# Reading an antibody interface, one variant at a time

The target is a bacterial Ig-like domain-containing protein.

Target sequence: MASCKVYVNVMAEFTKDGRLLPRSFIWKDGQVYEIQRVTDVRRAASLKAGGVGIRYTCIVNGRESHLFYEDNNMWFVEER

Starting antibody Fv, with its heavy (H:) and light (L:) chains each numbered sequentially: VH: EVTLKESGPALVKPTQTLTLTCTFSGFSEDSIFYTAGWIRQPPGKALEWLANIWDNDSKDYNPSLKNRLTISKDTSKNQVVLTMTNMDPVDTATYYCARSSLGESLVWGQGTMVTVSS VL: DIQMTQSPSSLSASVGDRVTITCLASEDISIVLAWYQQKPGKAPKLLIYAASSLESGVPSRFSGSGSGTDYTLTISSLQPEDFATYYCQQGYSKHLTFGGGTKVEIK

The two are predicted to dock like this:
Amino acid sequence: MASCKVYVNVMAEFTKDGRLLPRSFIWKDGQVYEIQRVTDVRRAASLKAGGVGIRYTCIVNGRESHLFYEDNNMWFVEER
Amino acid sequence: EVTLKESGPALVKPTQTLTLTCTFSGFSEDSIFYTAGWIRQPPGKALEWLANIWDNDSKDYNPSLKNRLTISKDTSKNQVVLTMTNMDPVDTATYYCARSSLGESLVWGQGTMVTVSS
Amino acid sequence: DIQMTQSPSSLSASVGDRVTITCLASEDISIVLAWYQQKPGKAPKLLIYAASSLESGVPSRFSGSGSGTDYTLTISSLQPEDFATYYCQQGYSKHLTFGGGTKVEIK
Repeated sequence: MASCKVYVNVMAEFTKDGRLLPRSFIWKDGQVYEIQRVTDVRRAASLKAGGVGIRYTCIVNGRESHLFYEDNNMWFVEER
Repeated sequence: EVTLKESGPALVKPTQTLTLTCTFSGFSEDSIFYTAGWIRQPPGKALEWLANIWDNDSKDYNPSLKNRLTISKDTSKNQVVLTMTNMDPVDTATYYCARSSLGESLVWGQGTMVTVSS
Repeated sequence: DIQMTQSPSSLSASVGDRVTITCLASEDISIVLAWYQQKPGKAPKLLIYAASSLESGVPSRFSGSGSGTDYTLTISSLQPEDFATYYCQQGYSKHLTFGGGTKVEIK
């Protein structure tokens, strides 16, 4: 199966408590999407060649979305 | 394939209210979007953004037109509706709707020409 | 509101030429800028988002760059099908704005 990653620019907060929290991202429509809250953070199960990313479950404009963070400091959204 | 179709009158008299409907079609799942909006273009002129509506019903309006615009959605009909009051000949333009969903490409309608004249 | 000043308003170039179009924002828009191509009688088509990210299916001869207030669309080798009007659009604020457009004509 082909990968369906769409890499996105993310504005993130590094908190004084040592957490990395995404705060907003830029989508293809040329707009900034604000992340209202992060409800779950977990290592993603096998997105591609093994567990290489962290999945953030985010609330964006009232909808749940998944944003993935990789060890190379890149962020992506899965495309259907 | 997701497509958008604008519908509404081709001719409107000055002072009348314009109502345009954008209908989403061509998908096999529910018609979920993160934002949809309206953009217009007078003949031979630049694009001008009018309004956006978000899936959570949050709305943003072009501040120069804010008092004249209302945007709404009907999720059960897969529609987004724009109302613009007190039309004037300078509002003659092609009106486009556009829809954005996270994880999908941005989609524009083909546009509908609205002429405002007596 | 953030004003987008696009230049030039029009240009003529030959097939194979390198073409550069610029947009200047009235304030810092932090790369929240898209480029669209529009052909007569058609809806705009997204080329580039987030200043430099190429939309799927867009030829690699298109590229975008810039930061802060200054942004550039480049066509590295102009093709006959690139005859069109180009628009930039900022989405940094909740009130989206477009540049005035650049008409590209092929000699």

All structures here come from modelling, and every effect on binding is predicted from those structures rather than measured.

## The target's Ile26 to Asp29 stretch

What does H:Ser100Val do in CDR-H3, where the serine lies against the target's Asp29 and hydrogen-bonds to it? The variant ranks worse than the starting design. It yields no reliable model of the complex, but a likely reason is that valine offers a branched, nonpolar group to a carboxylate that had a hydroxyl for a partner.

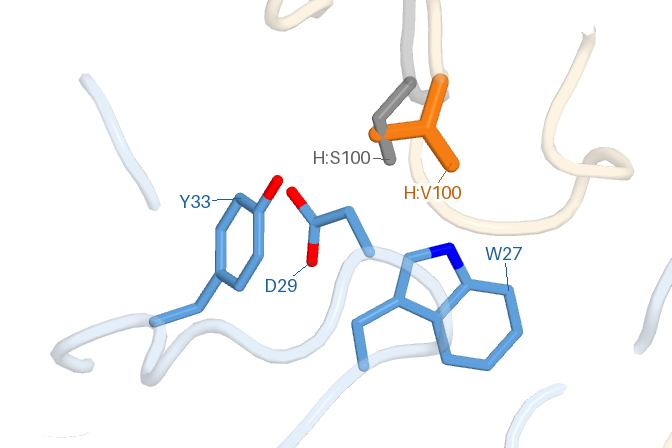
H:Ser100Val, with the old side chain in gray, the new one in orange and the target's Trp27, Asp29 and Tyr33 in blue. Only one of the repeated predictions is pictured each time, with dashes for its possible hydrogen bonds; the text goes by what most predictions agree on, which may be fewer bonds.

How does L:Ile31Leu fare, given that this CDR-L1 isoleucine rests on the target's Asn9 and Ile26? Predicted affinity is lower. The leucine cannot be placed with confidence. Since the two side chains are alike in size and greasiness, the position of the branch may be what matters.

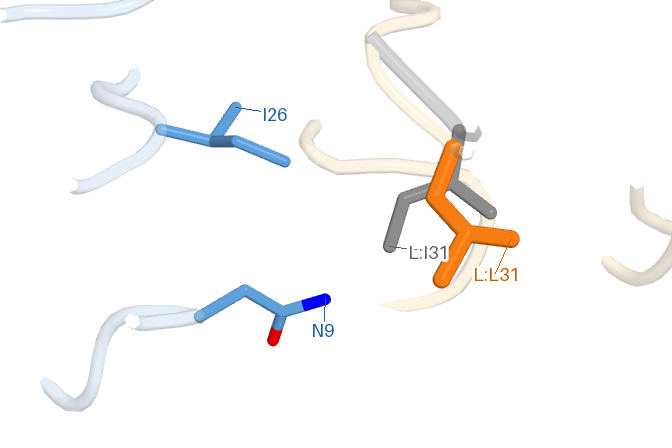
L:Ile31Leu beside the target's Asn9 and Ile26.

What happens when L:Ser30Ile and L:Tyr49Asp come together? The CDR-L1 serine only grazes the target's Ile26, while the framework tyrosine lies against its Lys28. Computed binding goes down sharply, and the modelled binding position is uncertain. An aspartate could in principle pair with lysine, but it may be a poor replacement for a broad aromatic surface. Either substitution could be responsible.

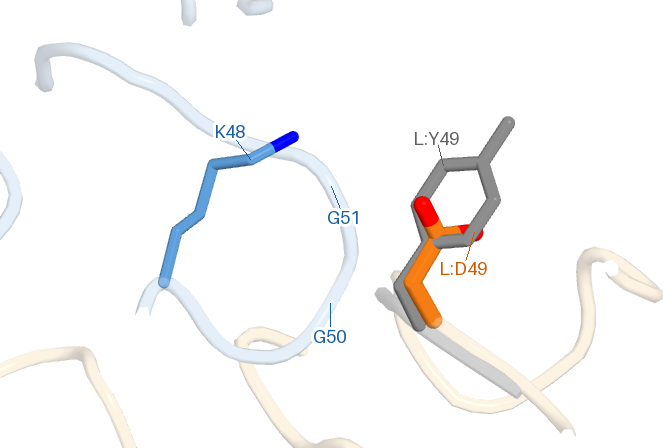
L:Tyr49Asp, with the old binder laid onto the new pose and the target's Lys48, Gly50 and Gly51 drawn.

## The target's Gln31, Tyr33 and the arginines

Does H:Glu29Tyr matter, at a CDR-H1 position with no lasting contact to the target? The ranking hardly moves, and the substitution is not kept. Tyrosine finds no steady partner either. Hydrogen bonds appear elsewhere, from H:Ser100 to the target's Tyr33 and between the backbones of H:Gly103 and the target's Arg80, but bring no clear benefit.

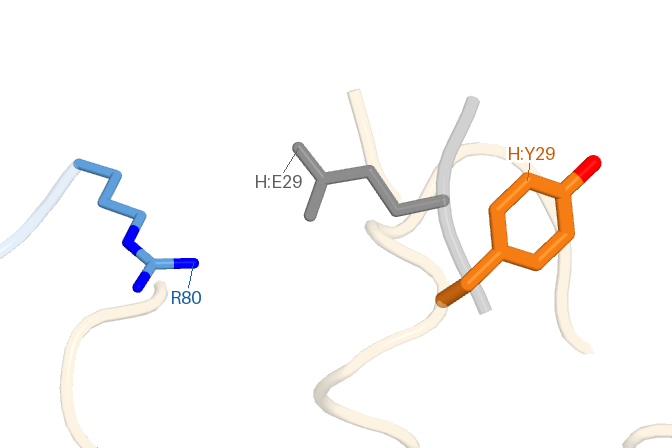
H:Glu29Tyr, shown with the target's Arg80.

What about L:Leu96Gln, which replaces a CDR-L3 leucine nestled against the target's Gln31? The predicted effect is negative. There is no dependable structure to inspect, though a flexible, water-loving amide may support Gln31 less well than leucine's nonpolar surface does.

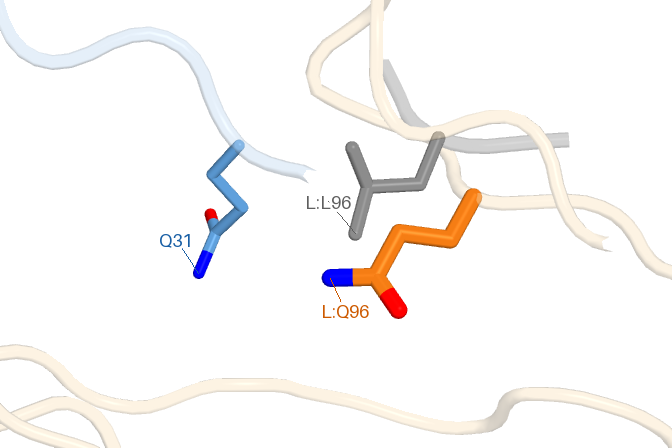
L:Leu96Gln next to the target's Gln31.

How does the design respond to H:Asp55Gln, where the CDR-H2 aspartate presses against the target's Arg63 and forms a salt bridge with it? Predicted affinity is about the same, so the aspartate stays. Glutamine only brushes the arginine. The salt bridge apparently adds little net benefit, as often happens when water competes for both charges.

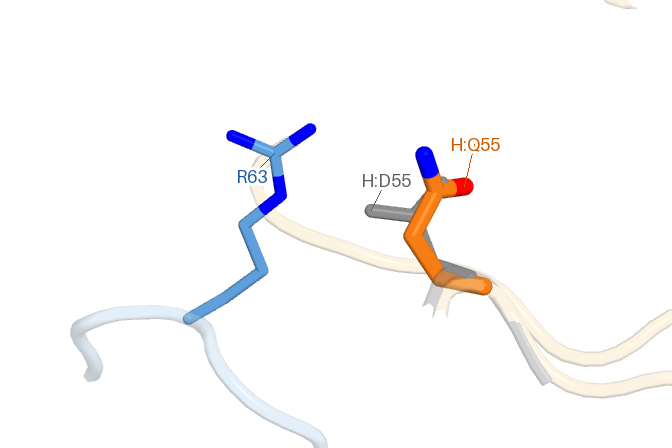
H:Asp55Gln and the target's Arg63.

What comes of H:Trp54Glu, next door in CDR-H2, where the tryptophan spreads over the target's Gln31, Tyr33 and Asn61? This variant ranks worse. Its contacts cannot be assigned reliably, but one plausible cost is placing a negative charge among neutral residues that cannot balance it.

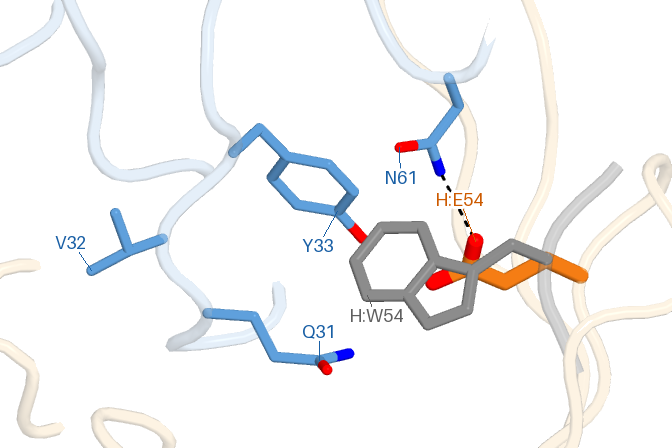
H:Trp54Glu with the target's Gln31, Val32, Tyr33 and Asn61.

How do H:Thr35Met and L:Ile31Trp perform as a pair? The CDR-H1 threonine lightly touches the target's Asp29, Gln31 and Tyr33, and the isoleucine sits on its Asn9 and Ile26. Predicted affinity is far lower, with no convincing arrangement of the complex. Both replacements are bulkier, so crowding at either site is a reasonable guess.

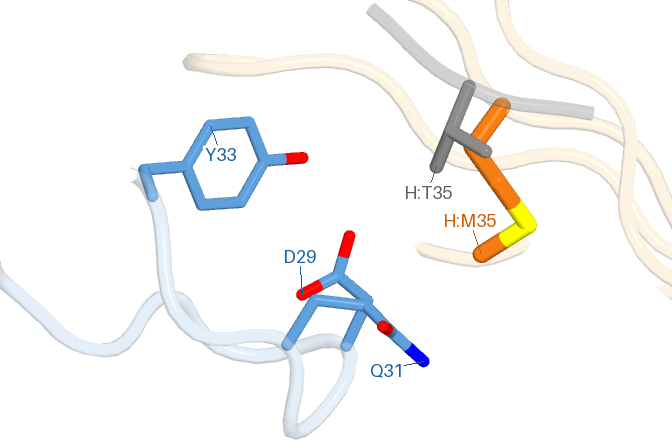
H:Thr35Met near the target's Asp29, Gln31 and Tyr33.

And what of H:Trp54Gln, again replacing the ring that covers the target's Gln31, Tyr33 and Asn61? Computed binding goes up, making this the best design so far. The glutamine hydrogen-bonds to Asn61. Contacts in CDR-H1 change too: H:Phe33 settles against the target's Phe25, Tyr33 and Val60, while H:Tyr34 leaves that same Tyr33.

Glutamine and glutamate are nearly the same shape, so their opposite outcomes suggest that this spot suits a neutral side chain able to donate a hydrogen bond. The new phenylalanine packing may also contribute.

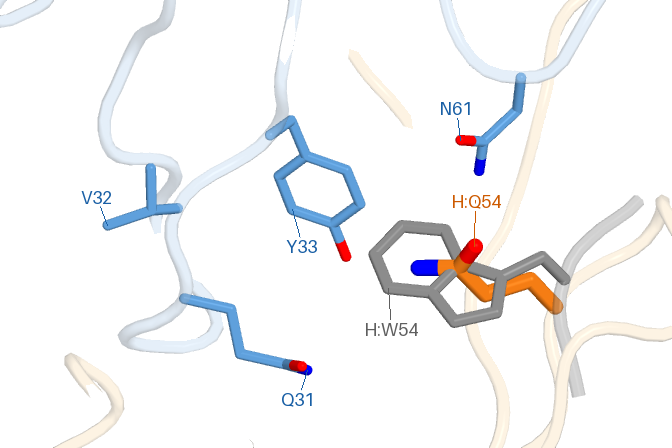
H:Trp54Gln among the target's Gln31, Val32, Tyr33 and Asn61.

## The CDR3 loops and the target's Lys28 turn

With H:Gln54 carried forward, what is the effect of H:Leu102Pro plus L:Gly91Phe? The CDR-H3 leucine lies on the target's Phe25, Trp27 and Val77, and the CDR-L3 glycine shares a backbone-to-backbone hydrogen bond with its Gly30. The variant ranks far worse and gives no trustworthy complex. Proline could distort the loop and give up hydrophobic contact, while phenylalanine could obstruct a close approach of the backbones. Their shares of the loss cannot be separated.

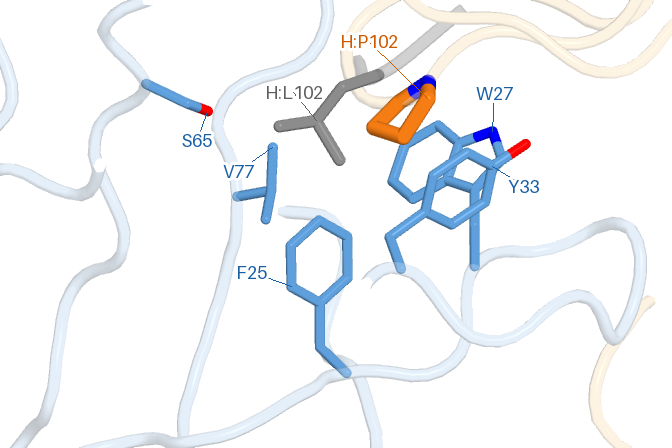
H:Leu102Pro with the target's Phe25, Trp27, Tyr33, Ser65 and Val77.

What follows from combining H:Ser105Gly with L:Tyr92Ile? The CDR-H3 serine has no consistent target contact, and the CDR-L3 tyrosine just reaches the target's Gly30. The predicted effect is positive, and both substitutions join the best design so far.

The backbone of H:Gly105 now hydrogen-bonds to the target's Glu79, while L:Ile92 skims its Gly30 and Val32. Further hydrogen bonds link H:Ser100 to the target's Trp27 and L:Gln89 to the backbone of its Asp29, although H:Glu104 loses its packing against the target's Arg80. Glycine's flexibility may let CDR-H3 seat more closely, but neither substitution is tested alone.

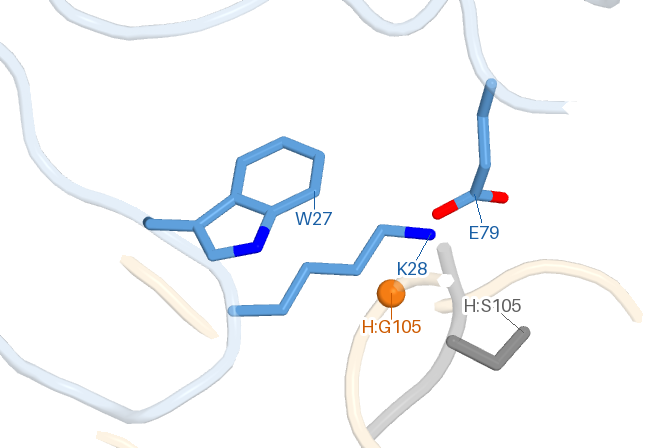
H:Ser105Gly alongside the target's Trp27, Lys28 and Glu79.

Where does L:Glu55Gln lead, given that this CDR-L2 glutamate both leans on the target's Lys28 and forms a salt bridge with it? Computed binding goes down relative to the best design so far. Glutamine keeps the packing and makes a hydrogen bond to the lysine, while L:Gln89 loses its bond to the backbone of the target's Gly30. The charge itself seems to count here, unlike at H:Asp55.

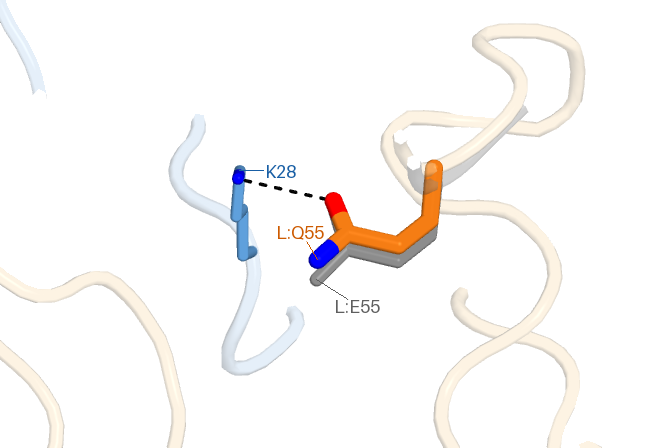
L:Glu55Gln beside the target's Lys28.

How about L:Gln89Tyr, at the CDR-L3 glutamine that hydrogen-bonds to the backbone of the target's Asp29 and Gly30? Predicted affinity is lower. The tyrosine rests against Gly30 without those bonds, and H:Ile32 picks up contact with the target's Arg63. The added packing probably fails to repay the loss of a polar partner for the turn's backbone.

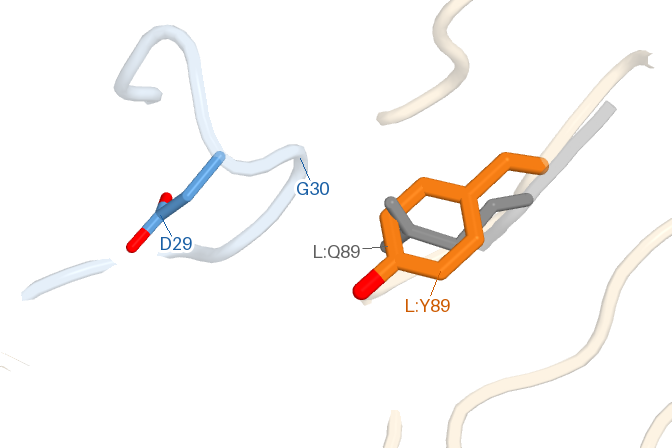
L:Gln89Tyr with the target's Asp29 and Gly30.

## The target's Arg80, Lys28 and Asp29

What does H:Ile32Glu bring to CDR-H1? This isoleucine lies against the target's Arg63 in the starting design, but in the best design so far it only grazes the target's Arg80. The variant ranks better and is carried forward. Glutamate forms a salt bridge with Arg80, so the gain likely comes from giving an underused position a charge that complements its neighbor.

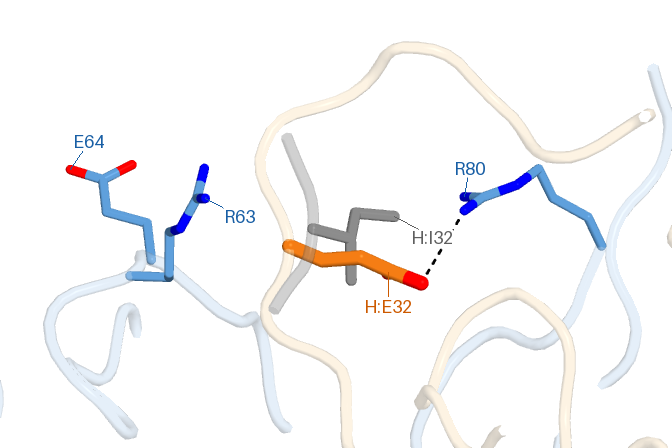
H:Ile32Glu with the target's Arg63, Glu64 and Arg80.

What changes with H:Ser28Trp, at a serine in the same loop that sits against the target's Arg80? The predicted effect is roughly neutral, and the serine is retained. For all its size, tryptophan makes only glancing contact with Arg80, and H:Asp30 loses its salt bridge to that arginine. The contacts do not explain why the ranking holds.

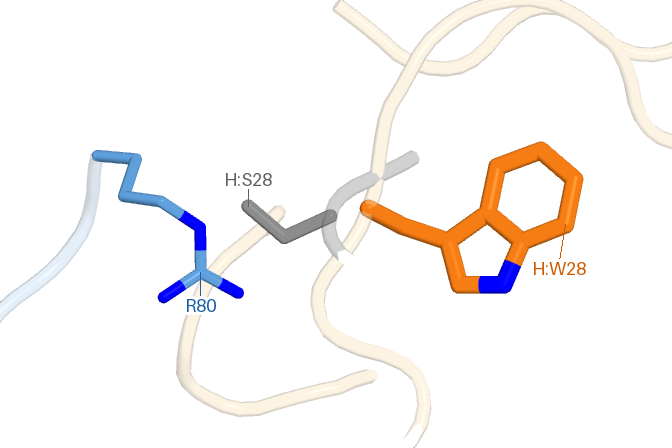
H:Ser28Trp near the target's Arg80.

How does the pairing of L:Ser53Asp and L:Glu55Met turn out in CDR-L2? The serine is in faint contact with the target's Asn9, and the glutamate holds its Lys28 through packing and a salt bridge. Computed binding drops steeply.

The aspartate hydrogen-bonds to Asn9, but methionine hardly reaches Lys28. Elsewhere, H:Gln54 and H:Asn56 gain contacts with the target's Asn61, and L:Leu46 with its Asp29. Meanwhile the target's Arg80 loses its packing with H:Ser28, its backbone bond with H:Gly103 and its salt bridge with H:Glu104. Removing the charge at L:Glu55 probably contributes, as L:Glu55Gln suggests, but the larger drop could also reflect the aspartate or the disruption around Arg80.

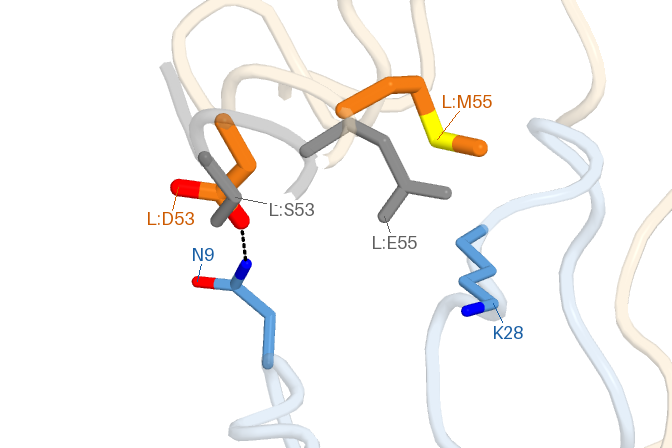
L:Glu55Met and L:Ser53Asp with the target's Asn9 and Lys28.

What results from H:Ser100Arg together with L:Gly91Ile? The serine now hydrogen-bonds to the target's Trp27 and Asp29, and the glycine's backbone bonds to that of its Gly30. The predicted effect is strongly negative, and the binder's placement is unreliable. Arginine's charge would complement Asp29, but both positions sit close against the target and may lack room for larger side chains.

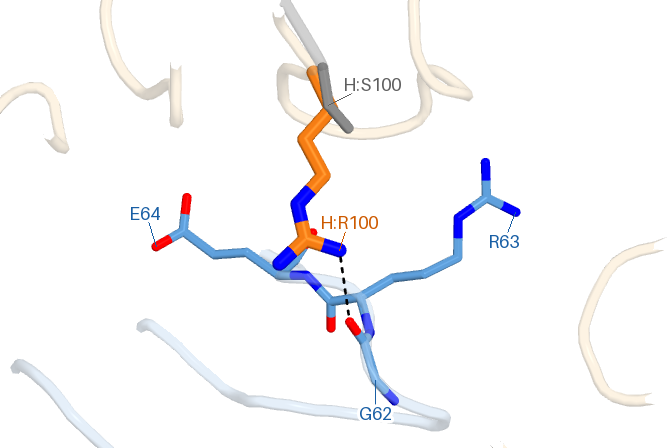
H:Ser100Arg, with the old binder laid onto the new pose and the target's Gly62, Arg63 and Glu64 drawn.

## The whole interface

The best design overall carries H:Ile32Glu, H:Trp54Gln, H:Ser105Gly and L:Tyr92Ile. It ranks far better than the starting design, and its interface is predicted with confidence.

Final sequence: VH: EVTLKESGPALVKPTQTLTLTCTFSGFSEDSEFYTAGWIRQPPGKALEWLANIQDNDSKDYNPSLKNRLTISKDTSKNQVVLTMTNMDPVDTATYYCARSSLGEGLVWGQGTMVTVSS VL: DIQMTQSPSSLSASVGDRVTITCLASEDISIVLAWYQQKPGKAPKLLIYAASSLESGVPSRFSGSGSGTDYTLTISSLQPEDFATYYCQQGISKHLTFGGGTKVEIK

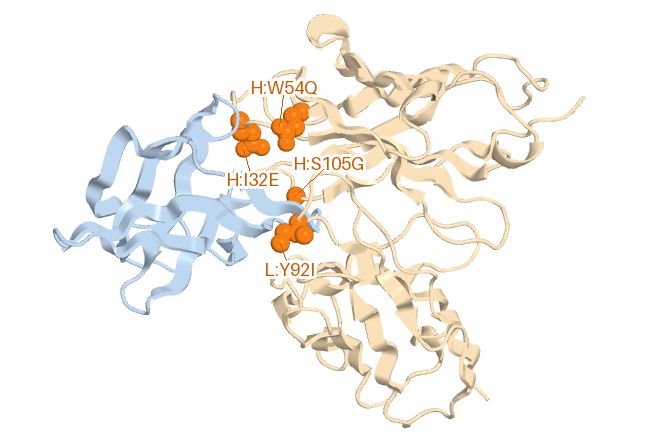
The whole final complex, with the target in pale blue, the binder in pale orange and the side chains that differ from the start as orange spheres.

Around the target's Trp27 to Gly30, the predictions favor closely fitted hydrogen-bond partners: a small hydroxyl at H:Ser100 and an amide at L:Gln89. They also appear to favor keeping L:Gly91, although it changes only in paired substitutions. Flexible H:Gly105 and nonpolar L:Ile92 are favored as a pair.

Acidic side chains are preferred at L:Glu55, facing the target's Lys28, and at H:Glu32, facing its Arg80, while the charge opposite its Arg63 matters little. Beside the target's Asn61, neutral H:Gln54 ranks above both tryptophan and glutamate.

The modelled nonpolar contact comes from H:Phe33 and H:Leu102 on the target's aromatic patch of Phe25, Trp27 and Tyr33, from L:Ile31 on its Ile26, from L:Tyr49 on its Lys28 and from L:Leu96 on its Gln31. Of these, single substitutions directly support keeping L:Ile31 and L:Leu96. Overall, the predictions argue against adding bulk around the target's turn, neutralizing the partner of its Lys28, or trading a fitted nonpolar side chain for a polar one with no clear partner.